The target was an MmcQ/YjbR family DNA-binding protein from Phyllobacteriaceae.

Target sequence: MMTEEDFRALALSMPQTVEDSHFDVADFRVGGHIFATFRTQDGRAVVKLSPEEQILFREQAEALFTPVPGSWGEKGWTMIALEKIEPDLLRQAMHLAWRSVAPRALL

Starting nanobody (VHH), numbered sequentially along the chain: EVQLVESGGGLVQAGESLRLSCAASGSISEAFSVGWYRQPPGKQREGVAAIHMFGPISYAESVKGRFAISKANAKNTVYLQMNSLRPEDTAVYYCKVDLEAGYYWGQGTQVTVSS

Nothing here was measured in a laboratory: the structures were computed, and each effect was called from how a structure prediction model scored the interface.

## M53->F/S58->P/Y103->D

The M53->F/S58->P/Y103->D variant showed better predicted binding than the starting design and became the parent. In CDR2, M53 had packed on the target's W72 and W77, whereas F53 packed on V68 and W72. S58 had packed on F23 and hydrogen-bonded to D24; P58 packed on both. In CDR3, Y103 had packed on and hydrogen-bonded to D20 and R29, while D103 lay close to the like charge of D20. Elsewhere, H52 gained a hydrogen bond to D24, and the backbone of F54 gained one to R39. An aromatic ring at 53 may have suited the hydrophobic surface, but the mutations came together, and the contacts at 103 did not explain a gain.

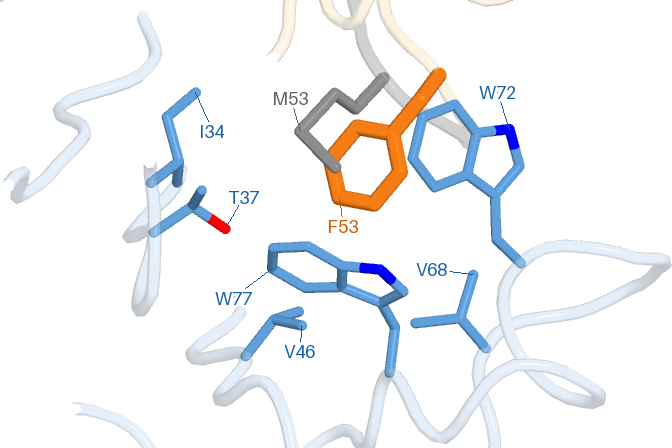
Close-up of M53->F, with the old side chain in gray, the new one in orange and target residues including V68, W72 and W77 in blue. Only one of the repeated predictions is pictured each time, with dashes for its possible hydrogen bonds; some don't hold up in repeat predictions, and the text doesn't count them.

## H52->F/F54->L/G102->D

Following H52->F/F54->L/G102->D, this binder was predicted to bind the target more weakly than the parent, which was kept. In CDR2, H52 had hydrogen-bonded to D24 and packed on V25; F52 packed on H22, F23 and V25. F54 had packed on R44, V46, V68, P69 and M79, and L54 lost V46 and P69 from that set while keeping the backbone hydrogen bond to R39. In CDR3, G102 had made only slight contact with R29 and G32, and D102 made none that lasted. The smaller, non-aromatic leucine may have filled its site less well, but this variant could not separate the three mutations.

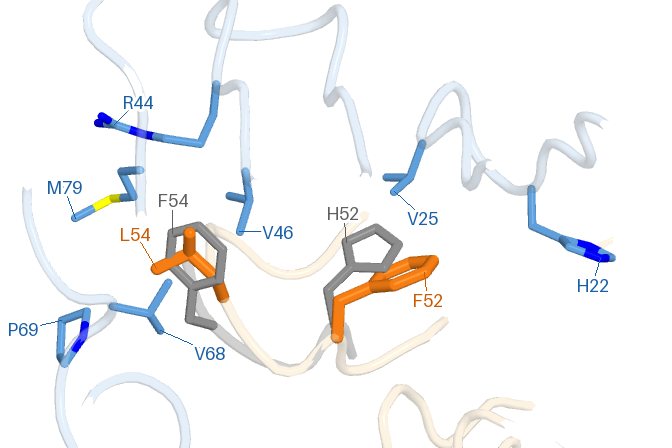
Close-up of H52->F and F54->L, with target residues including H22, V25, V46, V68 and M79.

## F54->L alone

Due to F54->L, the interaction was predicted to be strongly undermined, and the parent was retained. L54 still packed on V46 and V68 and reached T37, but it no longer packed on R44, P69 or M79. Its backbone hydrogen bond moved from R39 to R44. Nearby, H52 exchanged its hydrogen bond to D24 for one to D27, and Y37 lost its hydrogen bond to the backbone of F23. The likely reason was size: leucine has less side chain to cover this broad hydrophobic site. Since the parent was the same as before, F54->L was also a probable contributor to the preceding variant's weakness.

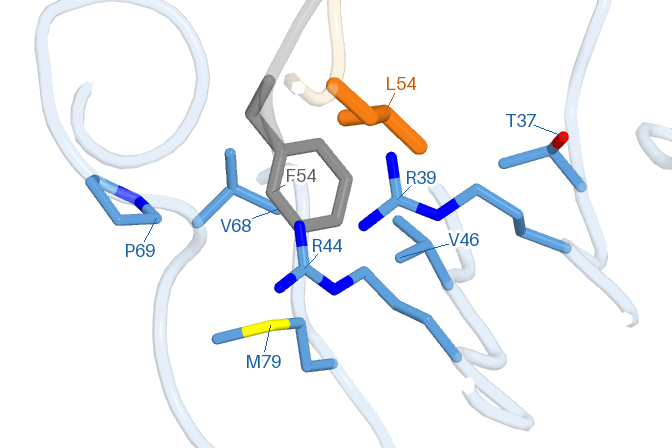
Close-up of F54->L, with target residues including R39, R44, V46, V68 and M79.

## F54->P/P58->S/D103->Y

With F54->P/P58->S/D103->Y, the overall complex seemed far more loosely bound in the prediction, so the parent stayed in place. The model gave no trustworthy placement for this variant, and its new contacts therefore cannot be described. In the parent, F54 had covered R44, V46, V68, P69 and M79, P58 had packed on F23 and D24, and D103 had sat near D20. Proline has no aromatic ring to replace that of F54, which may have contributed. The other two mutations restored the starting residues, and their shares in the loss remained unknown.

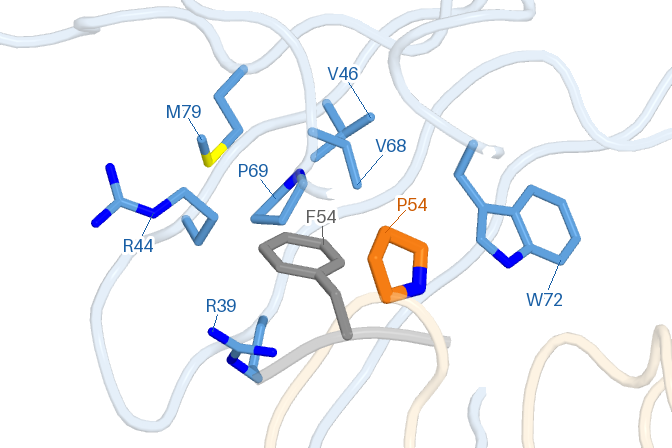
Close-up of F54->P, with the variant laid onto the earlier design's pose and target residues including R39, R44, V46, V68 and W72.

## F54->H

When F54->H was modeled, the complex with the target was predicted to be destabilized, though less severely than with F54->L alone. The parent was not replaced. H54 packed only on R44 and V68, losing V46, P69 and M79 as well as the backbone hydrogen bond to R39. In CDR3, the backbone hydrogen bonds of L99 and E100 to R29 also disappeared. Histidine is aromatic but smaller and more polar than phenylalanine, which probably made it a poorer match for this largely hydrophobic site.

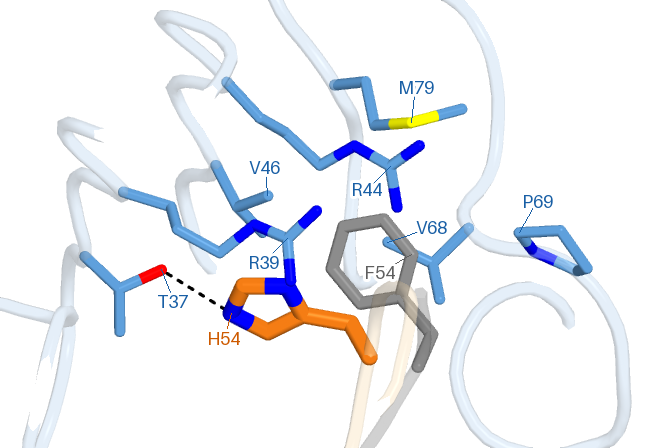
Close-up of F54->H, with target residues including R39, R44, V46, V68 and M79.

## H52->F

Once the H52->F variant was adopted, the binder was predicted to bind the target more tightly, and this variant became the parent. H52 had hydrogen-bonded to D24 and packed on V25. F52 gave up the hydrogen bond and packed on F23 and V25. In CDR3, K96 came to pack on H22, while D98 exchanged a hydrogen bond to H22 for a salt bridge with R29. The nonpolar ring probably suited F23 and V25 better than the polar imidazole had. As a single mutation, H52->F was also an unlikely source of the weakness seen when it was combined with F54->L and G102->D.

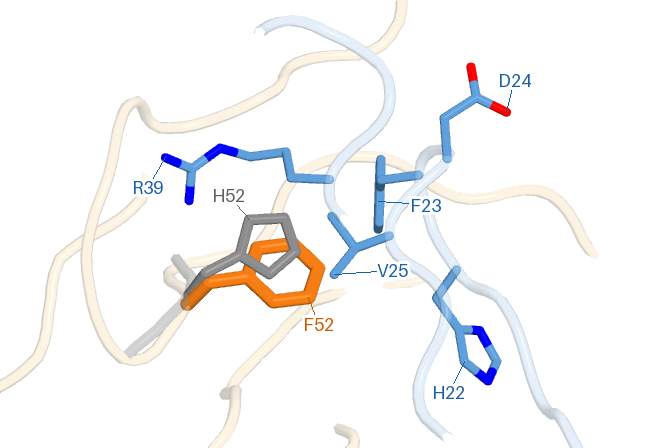
Close-up of H52->F, with target residues including H22, F23, D24 and V25.

## P56->T

The P56->T variant showed far poorer predicted binding, and the parent was kept. P56, in CDR2, had made only slight contact with R39 on a target strand. No reliable placement was obtained for T56, so the contacts did not account for so large an effect. One possibility was that the loop depended on proline's rigidity, which threonine lacks.

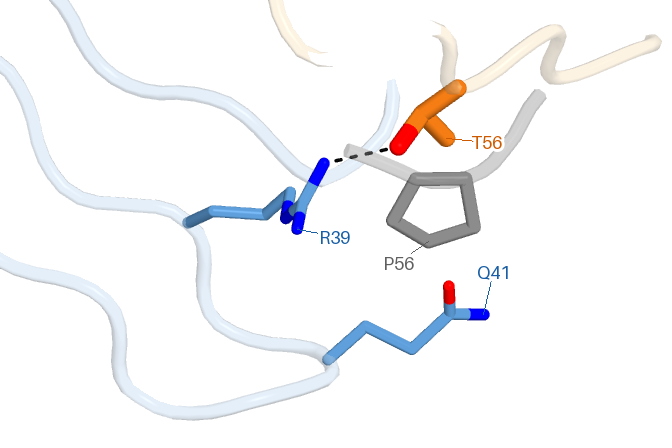
Close-up of P56->T, with target residues R39 and Q41.

## F32->W/F54->D/D103->K

Following F32->W/F54->D/D103->K, this binder was predicted to bind the target more weakly, and the parent was retained. In CDR1, F32 had packed on I34, and the larger W32 reached V25, D27, I34, T37 and W72. D54 replaced all of F54's packing with salt bridges to R39 and R44. K103 formed salt bridges with D20 and D27 but lay close to the like charge of R29, and D98 lost its salt bridge with R29. The new charge pairs may not have repaid the loss of hydrophobic packing at 54, although the mutations were not tested separately.

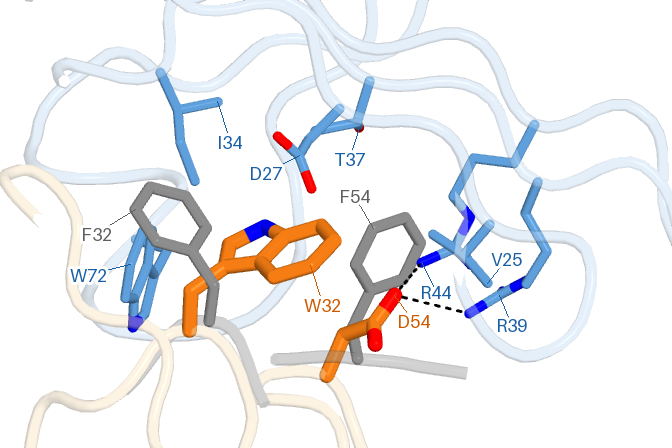
Close-up of F32->W and F54->D, with target residues including V25, I34, R39, R44 and W72.

## F54->L beside F52

Due to F54->L, now made in the parent carrying F52, the interaction was predicted to be strongly undermined. The parent was unchanged. Its F54 had packed on R39, R44, V46, V68, P69 and M79, with a backbone hydrogen bond to R39. The model could not place L54 dependably, so no replacement contacts can be given. The loss agreed with the earlier test of this mutation, and leucine's smaller side chain remained the simplest explanation.

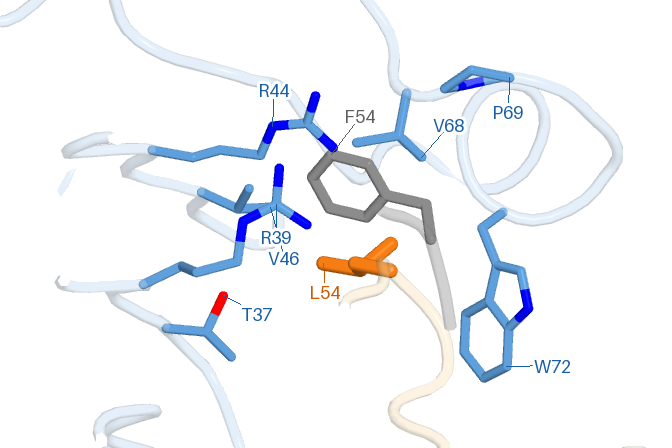
Close-up of F54->L in the F52 background, with target residues including R39, R44, V46, V68 and P69.

## L99->V

With L99->V, the overall complex seemed just as tightly bound in the prediction, and the parent was kept. L99, in CDR3, had made only slight contact with R29, and V99 made no lasting contact with the target. Elsewhere, F53 gained packing on V46. A side chain with so little contact probably had little to lose when shortened.

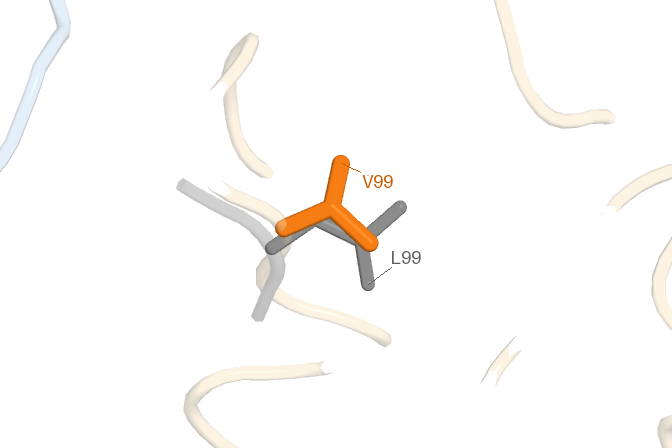
Close-up of L99->V, where no target residue lies close enough to be drawn.

## G102->D

When G102->D was modeled, the complex with the target was predicted to be stabilized, and the variant became the parent. G102 had made slight contact with R29 and G32; D102 made no lasting contact of its own. The changes lay elsewhere: E30 gained a hydrogen bond to S71, F52 packed on H22, the backbone of E100 hydrogen-bonded to R29, and D103 no longer crowded D20. A negative charge near R29 may have been favorable, but the contacts did not demonstrate it.

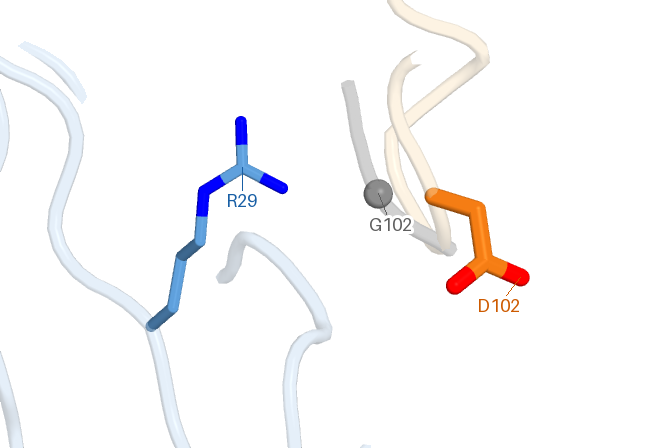
Close-up of G102->D, with target residue R29.

## D98->I/L99->M/A101->K

Once the D98->I/L99->M/A101->K variant was adopted, the binder was predicted to bind the target more tightly, and it became the parent. All three mutations lay in CDR3. D98 had formed a salt bridge with R29 but sat close to the like charge of D27; I98 packed on H22 instead. M99 touched I34 lightly. A101 had packed on H33, and K101 packed on both G32 and H33. E100 gained a salt bridge with K75 and a backbone-to-backbone hydrogen bond with I34. Relief of the repulsion near D27 may have helped, but no single mutation could be credited.

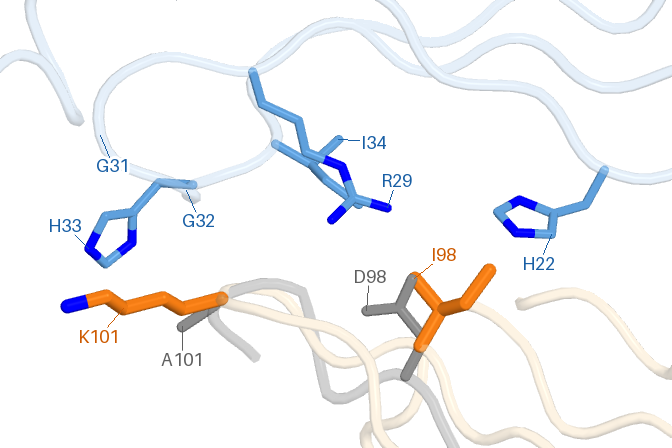
Close-up of D98->I and A101->K, with target residues including H22, R29, G32, H33 and I34.

## P56->N

The P56->N variant showed far poorer predicted binding, leaving the parent in place. P56 had packed on R39, whereas N56 only grazed D24, R39 and Q41. The neighboring F54 lost its backbone hydrogen bond to R39, F53 lost its packing on V46, and Y37 lost its packing on H22. Asparagine, like threonine, lacks proline's rigidity, which may have let the loop shift.

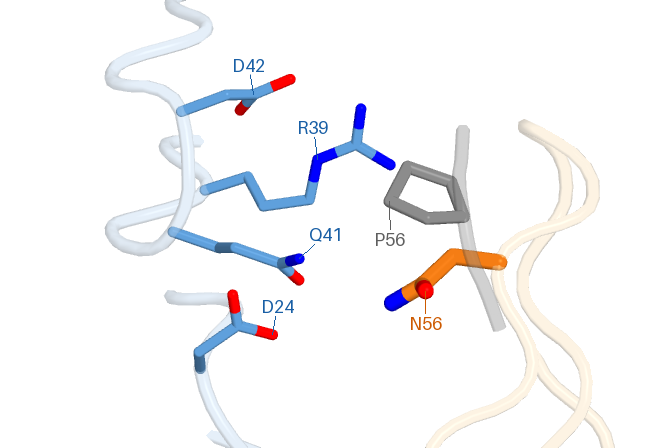
Close-up of P56->N, with target residues including D24, R39 and Q41.

## A31->R/A50->S/F54->Y

Following A31->R/A50->S/F54->Y, this binder was predicted to bind the target far more weakly, and the parent was retained. R31 touched W72 as lightly as A31 had, and S50 still packed on F23. Y54 kept R39, R44, V46 and V68 but lost P69, M79 and the backbone hydrogen bond to R39. Tyrosine's added hydroxyl may have fitted this hydrophobic site poorly, though the three mutations were not separated.

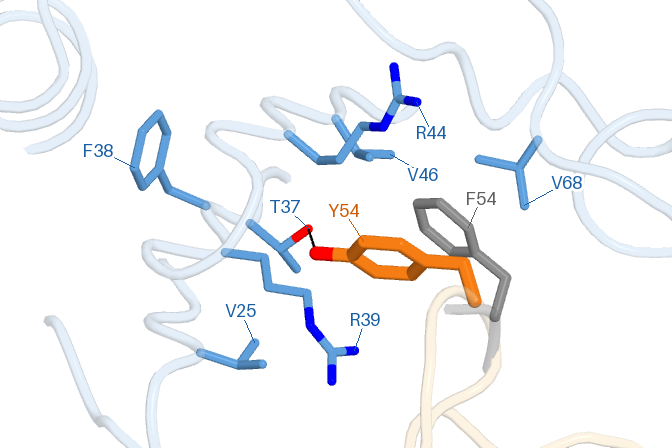
Close-up of F54->Y, with target residues including R39, R44, V46 and V68.

## P58->A/K101->S/D103->Y

Due to P58->A/K101->S/D103->Y, the interaction was predicted to be strongly undermined, and the parent was kept. A58 still packed on F23, but S101 only brushed G32 and H33. D103 had formed a salt bridge with R29 despite lying near D20; Y103 packed on H22 and R29 and hydrogen-bonded to R29. The backbone hydrogen bond of F54 moved from R39 to R44. Loss of the opposite charge beside R29 may have mattered, but the combination hid each mutation's share.

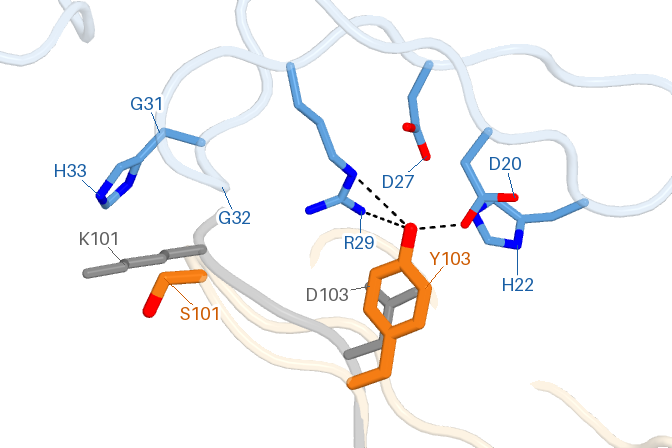
Close-up of K101->S and D103->Y, with target residues including D20, H22, R29, G32 and H33.

## G55->A

With G55->A, the overall complex seemed far more loosely bound in the prediction, so the parent remained. G55 had made slight contact with R39, and A55 packed on it. Despite this added contact, the backbone hydrogen bond of F54 moved from R39 to R44, F53 lost V46, and Y37 lost H22. The extra methyl group may have disturbed a tight part of CDR2.

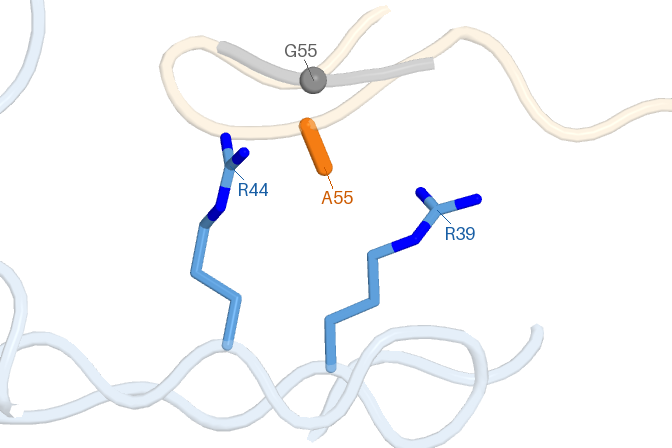
Close-up of G55->A, with target residues R39 and R44.

## The final design

The best design overall was the D98->I/L99->M/A101->K variant, which also carried H52->F, M53->F, S58->P, G102->D and Y103->D. It was predicted to bind far better than the starting nanobody.

Final nanobody sequence: EVQLVESGGGLVQAGESLRLSCAASGSISEAFSVGWYRQPPGKQREGVAAIFFFGPIPYAESVKGRFAISKANAKNTVYLQMNSLRPEDTAVYYCKVIMEKDDYWGQGTQVTVSS

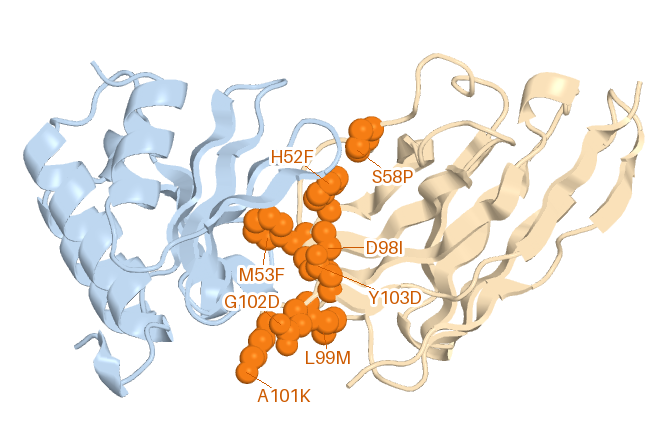
The whole final complex, with the target in pale blue, the binder in pale orange and the side chains that differ from the start as orange spheres.

## What this target wants from a binder

The predictions favor a hydrophobic, aromatic CDR2. Position 54 carried the clearest demand: phenylalanine covered R39, R44, V46, V68, P69 and M79, and leucine and histidine each weakened predicted binding when tested alone. Proline, aspartate and tyrosine appeared only in weaker combinations. Phenylalanine was also favored at 52, against F23 and V25, and probably at 53, against V46, V68 and W72, although M53->F was never isolated.

The loop around F54 is best left alone. G55->A, P56->T and P56->N each cost much predicted binding, even though G55 and P56 made few contacts themselves. P58 belonged to the best design, but its own contribution remained unresolved.

In CDR3, the predictions favor aspartate at 102, for reasons the contacts left unclear. I98 on H22, K101 on G32 and H33, and D103 paired with R29 are reasonable choices supported only by combined mutations. Position 99 tolerated valine in place of leucine. E30, paired with K75, and E100, paired with K48 and K75, were never varied and are sensibly kept. What to avoid, above all, is trading the aromatic packing at 54 for polarity, charge or a smaller side chain.